The starting design was a 120-residue nanobody that sat against its target, a SnoaL-like domain-containing protein from Actinomycetes, mainly through CDR1 and CDR3. Every structure and binding outcome here was predicted by a model, and none was measured.

Target sequence: MSEIIEATELAARRLLIDYTRDMAQSDEDPALIVDRTMTDDVVWVTNGTALTRDQLIAHAAPARKNATDGEMLIDELLVDGSRFAARCRLVAEHRKLGRVSMDWILTGEVAEDGRVRRIHQLTRST

Starting nanobody: EVQLVESGGGLVQPGGSLTLSCAASGSTDIPYLMAWYRQAPGKKRELVAEINRDGSTKYMDSVKGRFTISRDNAKNSVYLQMNSLRAEDTAVYYCAAYTLGPGLDTIRHWGQGTLVTVSS

Computed backbone of the complex, before any changes:
């Protein structure tokens, strides 16, 4: 197995599992979490809207306020060189809405330093 | 986008009863919380009752014991049984549904309203 493919899979799993958990369920500064996960020039598009670094950081507050016991479940992860595609489910207990779930479908790209450089994502609550 | 259609409003005498219905359609997003609000002329819109997908409910104090909210999750529908109606219950009643946004924020959707008039 290529070292590039192994590194890409590791980076994708860190994004999907560790990043999402830390943004929602830790008390760590969200800026530190974003900066260790993603490149300075990251492009992240969710549902057609490009997100700035400040907007990615800002997602932590509502996630930490509203969600407990969150878990990202990876249903498929496909890797091709430094690129990956994933199909996932985010499940959580939401303080206002009760038990919630959200489908994620995304493609991404990992930089040589192991940080994510590009995400294009669709989400849907289920 | 979620579309909400209310029905069941009308004119009723004090002490009477009405059942309001609301169906949610046209969305891939699941409404987790559904609710009824009302707005009397010259007043702010106020929450009347809400019901979560698990059946848990909340009511404003003035309707407790008189109004019952229920839902049918298979039809994405919510109902308001209004008993022992009073003149102060006269208002336009609005259905609301709440869905989950990508950042785990809540998104509230409104219906167009149905008029309830309690008058002798």
């Amino acid at each position: 197995m290529s070292e590039i493919i192994e590194a890409t899979e590791l980076a994708a799993r860190r994004l999907l599992i560790d990043y999402t958990r830390d943004m929602a369920q830790s008390d760590e500064d969200p800026a530190l979490i974003v900066d260790r996960t993603m490149t300075d020039d990251v492009v992240w598009v969710t549902n057609g809207t490009a997100l700035t670094r400040d907007q990615l950081i800002a997602h932590a507050a509502p996630a930490r306020k509203n969600a407990t016991d969150g878990e990202m479940l990876i249903d498929e992860l496909l890797v091709d060189g430094s690129r990956f595609a994933a199909r996932c489910r985010l499940v959580a207990e939401h303080r206002k809405l009760g038990r919630v779930s959200m489908d994620w479908i995304l493609t991404g790209e990992v930089a040589e330093d192991g940080r994510v450089r590009r995400i294009h994502q669709l989400t849907r609550s289920t | 986008e979620v579309q909400l259609v209310e029905s069941g409003g009308g004119l009723v005498q004090p002490g009477g009863s009405l059942t309001l219905s609301c169906a949610a359609s046209g969305s891939t997003d699941i409404p987790y919380l559904m609710a009824w609000y009302r707005q009397a002329p010259g007043k702010k819109r106020e929450l009347v009752a809400e019901i979560n997908r698990d059946g848990s409910t909340k009511y404003m104090d003035s309707v407790k014991g008189r109004f019952t909210i229920s839902r049918d999750n298979a039809k994405n529908s919510v109902y308001l049984q209004m008993n022992s109606l009073r003149a102060e219950d006269t208002a336009v009643y609005y259905c609301a549904a709440y869905t989950l946004g990508p950042g785990l924020d809540t998104i509230r959707h409104w219906g167009q309203g149905t008029l309830v008039t309690v008058s002798s």

Numbering runs sequentially along each chain, not by an antibody scheme, and residues are the nanobody's unless assigned to the target. In CDR1, Y32 lay against target L97, V100 and S125 and hydrogen-bonded to the backbone of target S101. In CDR3, L100 covered target L97, V100 and M102, while Y98, P102 and T106 touched target K96, T46 and L97, respectively. L104 rested on target A63, its backbone hydrogen-bonded to target N66 and H94. Each step was compared with the parent sequence, the best design up to that point.

From what the model said, Y32A+P102F likely had little effect on binding. Alanine kept only the contact with target L97, while F102 left target T46 for target W44, L51, L56 and H59. A loss in one loop may have offset a gain in the other. Neither substitution was kept.

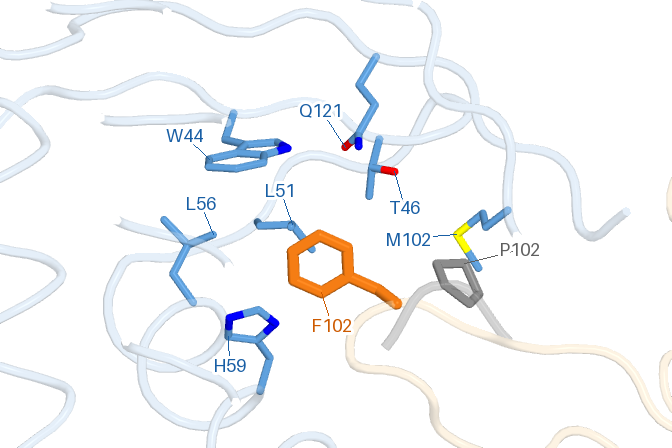
P102F is shown with the old side chain gray, the new one orange, and target residues including W44, T46, L51 and H59 blue. Throughout, dashed lines are the polar contacts of just the one model drawn; the discussion ignores those that don't recur across predictions.

Scoring Y32Q suggested essentially unchanged binding. Glutamine still reached target L97 and V100 but lost tyrosine's other contacts. New backbone hydrogen bonds from I30 and L100 to target S125 may have compensated. The parent sequence stayed.

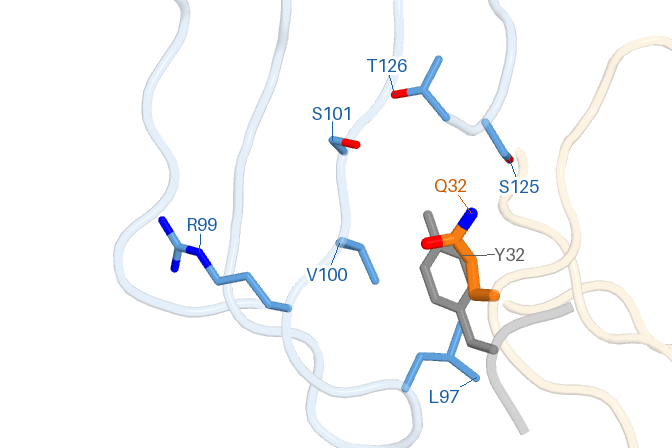
Y32Q is shown beside target L97, V100, S101 and S125.

Following Y32D, predicted binding was reduced, and the substitution was dropped. The model could not place the variant reliably. A short, charged side chain probably suited the nonpolar surface of target L97 and V100 poorly.

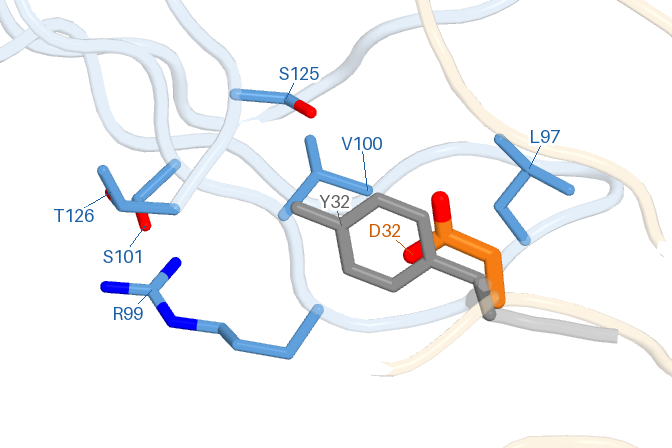
Y32D is overlaid on the parent's pose near target L97, V100 and S101.

Predicted affinity for the Y32F+T106S variant went up, and it became the parent sequence. Phenylalanine kept the ring's packing without the hydrogen bond to target S101, and serine still touched target L97. Y98 also reached target L97, D105 met target P62, and G103 formed a backbone-to-backbone hydrogen bond with target A63. CDR3 may have settled more closely, but neither substitution could be credited alone.

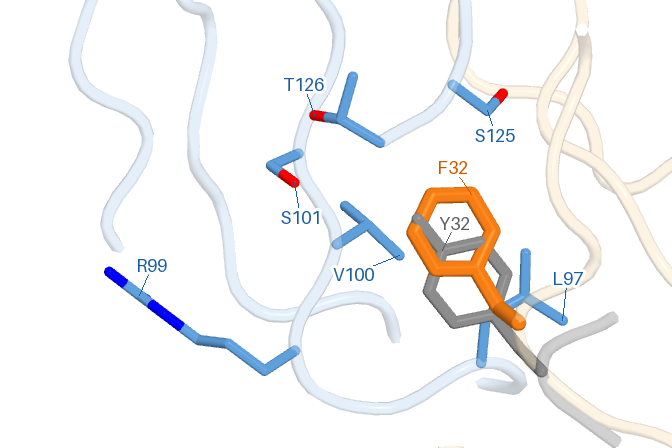
Y32F is shown with target L97, V100, S101 and S125.

According to the model, D29F in CDR1 likely left binding about the same, so the parent sequence stood. A hydrogen bond to the backbone of target S125 gave way to packing against that residue, apparently an even trade. P102 gained contact with target T46, while G103 lost its bond to target A63.

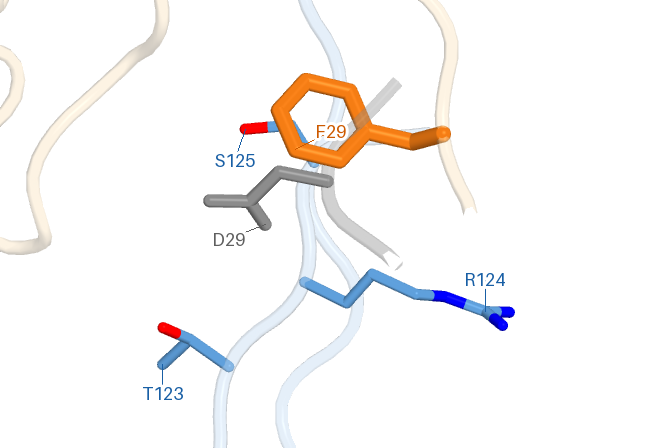
D29F is shown beside target T123, R124 and S125.

Scoring N52D+G103R suggested poorer binding, and the pair was set aside. Position 52 in CDR2 lost its faint contact with target L97. R103 leaned on target H59 and lacked glycine's backbone bond to target A63. That loss may have outweighed new contacts of P102 with target T46 and L104 with target L90, although D52 could also have been responsible.

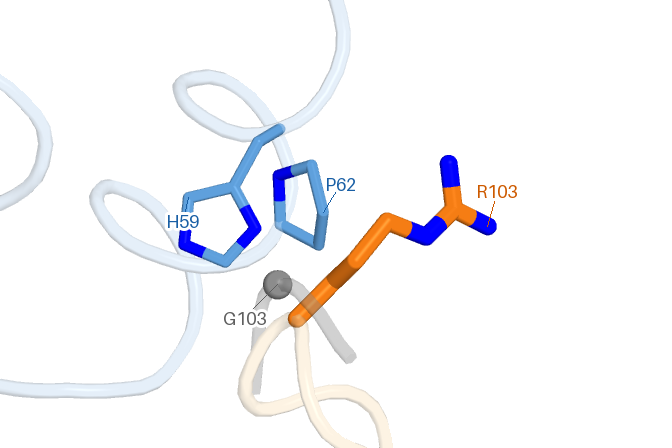
G103R is shown with target H59 and P62.

Following L100Y+D105V, modelled binding was sharply reduced, and neither substitution was kept. L100 had fitted against target V100 and M102, and D105 against target P62. Tyrosine may have been too bulky for leucine's site, but the variant gave no dependable pose in which to check this.

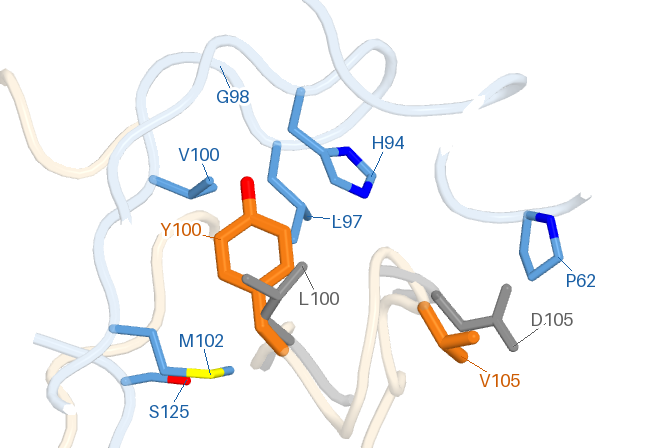
L100Y+D105V is overlaid on the parent's pose near target P62, V100 and M102.

Predicted affinity for R53L+L104G fell steeply, leaving the parent sequence in place. R53 in CDR2 had touched target T126 and hydrogen-bonded to its backbone, while L104 had held CDR3 against target A63, N66 and H94. The variant's placement was uncertain. Leucine lacks arginine's hydrogen-bonding side chain, and glycine removes packing and loosens a loop, so either could have contributed.

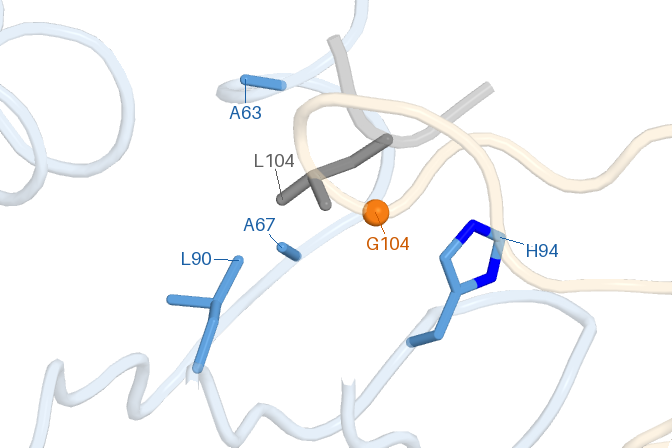
L104G is overlaid on the parent's pose among target A63, A67, L90 and H94.

The model indicated that D29G+N52I likely diminished binding greatly, and the pair was discarded. Glycine removed the side chain that had bonded to target S125, and isoleucine put a branched, nonpolar group where N52 had grazed target L97. With no trustworthy pose, the contacts did not explain so large a drop.

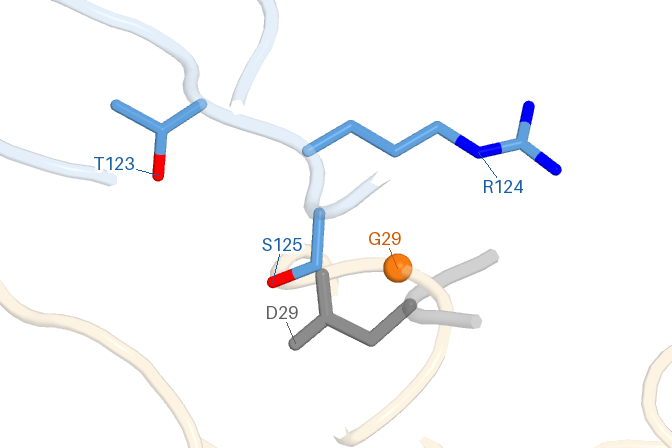
D29G is shown near target T123, R124 and S125.

Scoring D29F+F32Y suggested better binding, and both substitutions entered the parent sequence. F29 gave up aspartate's bond to target S125 without finding a stable contact, and Y32 covered target L97, V100 and S125 as phenylalanine had. Since D29F alone had been neutral, the tyrosine hydroxyl appeared to help, at least alongside F29, though the contacts did not show how.

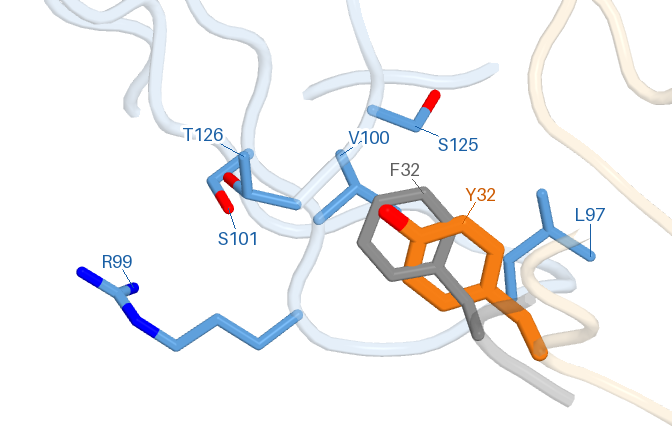
F32Y is shown with target L97, V100, S101 and S125.

After G103V+D105Y, computed binding was much reduced, and the parent sequence was retained. Y105 stayed on target P62, but V103 exchanged the backbone bond to target A63 for contact with target H59. P102 lost its own contact with that histidine, and L100 gained target S125. As with arginine earlier, a side chain at 103 may have disturbed a loop shape that glycine allowed.

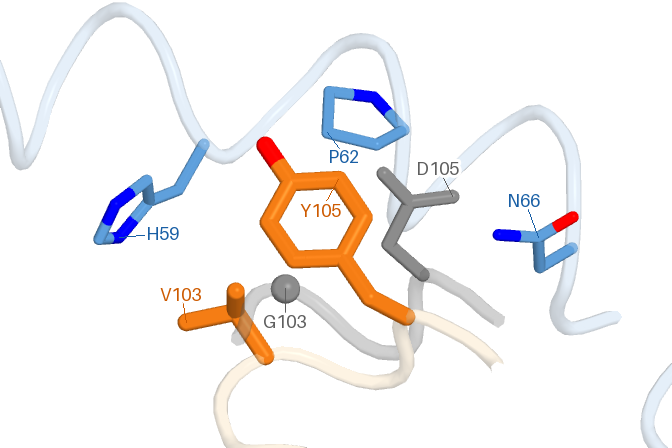
G103V+D105Y is shown beside target H59, P62 and N66.

Predicted affinity for Y32L+Y98E went far down, and the variant, which could not be positioned with confidence, was dropped. It removed two aromatic rings from around target L97, one also covering target V100 and S125 and the other target K96. Any attraction between glutamate and that lysine seemed insufficient to compensate.

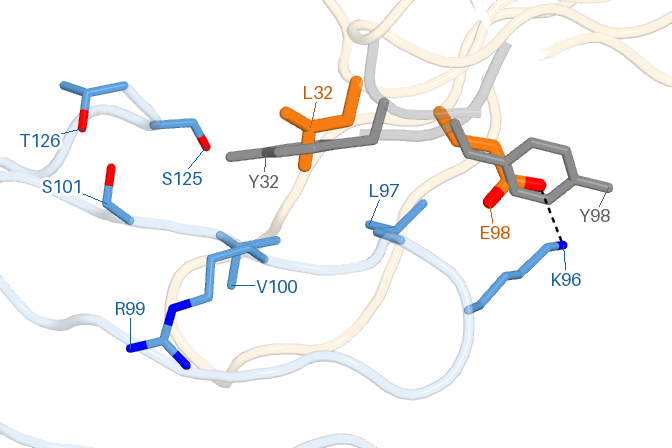
Y32L+Y98E is overlaid on the parent's pose near target K96, L97, V100 and S125.

By the model's account, N52K likely enhanced binding, and it joined the parent sequence. Lysine, like asparagine, only brushed target K96, L97 and G98, but L33 in CDR1 gained contact with target L97. The benefit may therefore have been indirect, as no salt bridge appeared.

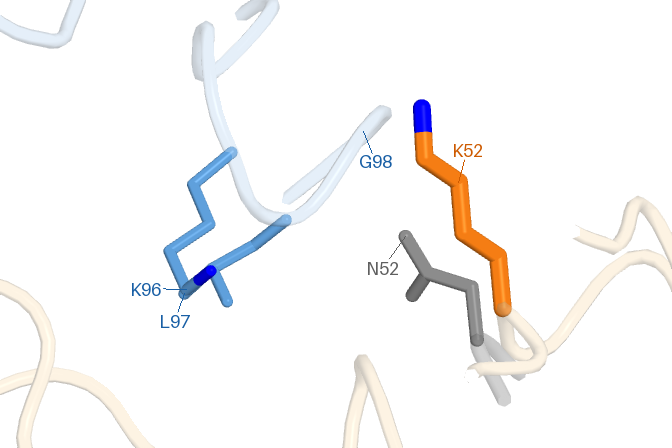
N52K is shown beside target K96, L97 and G98.

Scoring L33M+L104I suggested weaker binding, so neither was carried forward. Methionine kept leucine's contacts with target K96 and L97. I104 preserved the backbone bonds to target N66 and H94 but no longer touched target A63. Branching closer to the backbone may have spoiled that fit, though the substitution was not tested alone.

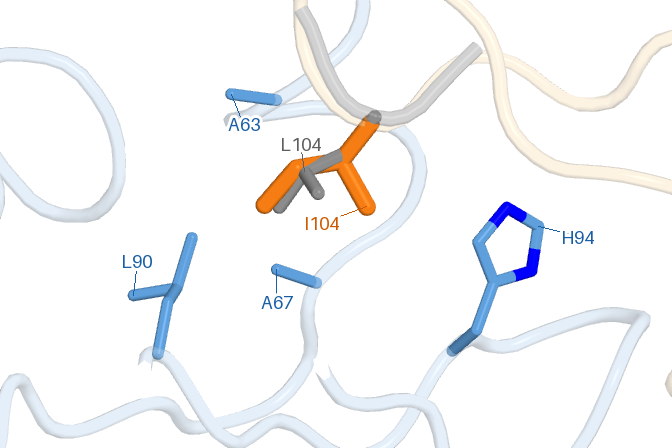
L104I is shown among target A63, A67, L90 and H94.

Following Y32L+L33K, expected binding was greatly reduced, and the parent sequence stood. No reliable pose emerged. Leucine could not reproduce tyrosine's hydrogen bond to target S101, and lysine brought a positive charge to a position touching target K96 and L97, where it may have been repelled.

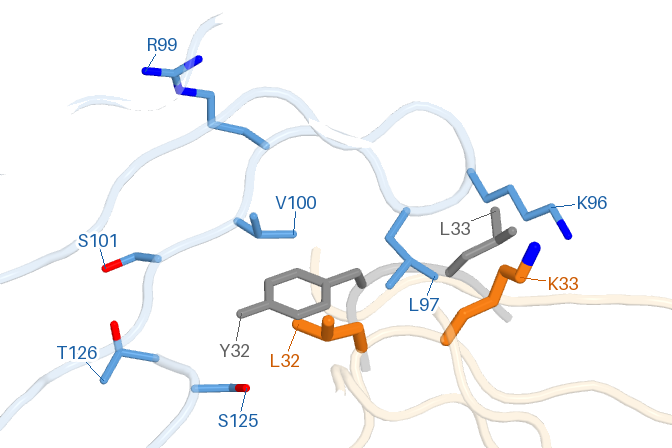
Y32L+L33K is overlaid on the parent's pose near target K96, L97, V100 and S101.

Predicted affinity for Y32V dropped sharply, and it was not kept. The model found no convincing placement once the ring against target L97, V100 and S125 and the hydrogen bond to target S101 were gone. Because glutamine, and alanine paired with P102F, had been tolerated in the starting design, ring loss was an incomplete explanation. Valine's branched shape or the different parent sequence may have mattered.

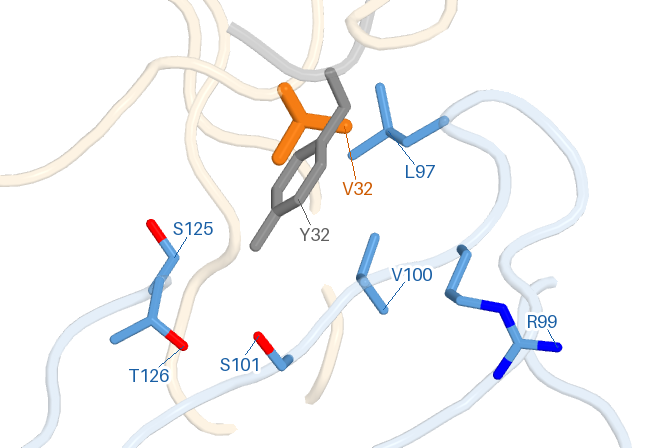
Y32V is overlaid on the parent's pose beside target L97, V100, S101 and S125.

The best design overall differed from the start by D29F+N52K+T106S. Its predicted binding was far better, with moderate confidence in the modelled interface, where F29 now lay against target S125 and T126.

Final nanobody: EVQLVESGGGLVQPGGSLTLSCAASGSTFIPYLMAWYRQAPGKKRELVAEIKRDGSTKYMDSVKGRFTISRDNAKNSVYLQMNSLRAEDTAVYYCAAYTLGPGLDSIRHWGQGTLVTVSS

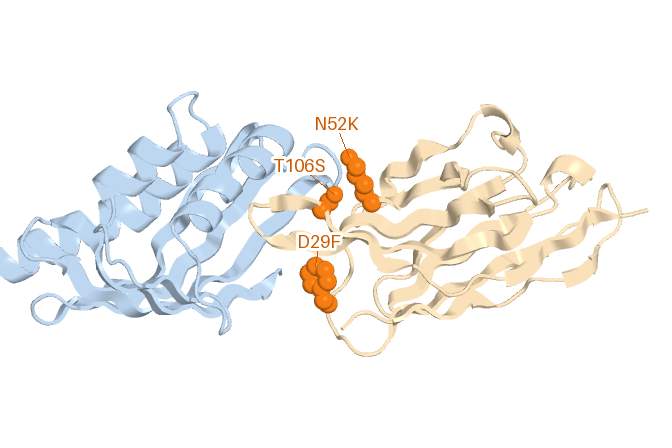
The whole final complex is shown with the target pale blue, the nanobody pale orange, and side chains that differ from the start as orange spheres.

Taken together, the predictions favored a binder that surrounded target K96, L97, V100 and M102 with aromatic and aliphatic side chains: Y32, L33, Y98 and L100. At a second site, they favored glycine at 103 and leucine at 104, with backbone hydrogen bonds to target A63, N66 and H94, and D105 beside target P62. Around these sites, lysine was preferred to asparagine at 52, R53 supplied a hydrogen bond to target T126, and F29 and S106 were favored only as members of pairs. The clearest things to avoid were aspartate and valine at 32. Paired substitutions also argued, less directly, against leucine at 32, charge at 33 or 98, aspartate or isoleucine at 52, extra bulk at 100 or 103, and shortening or rebranching L104.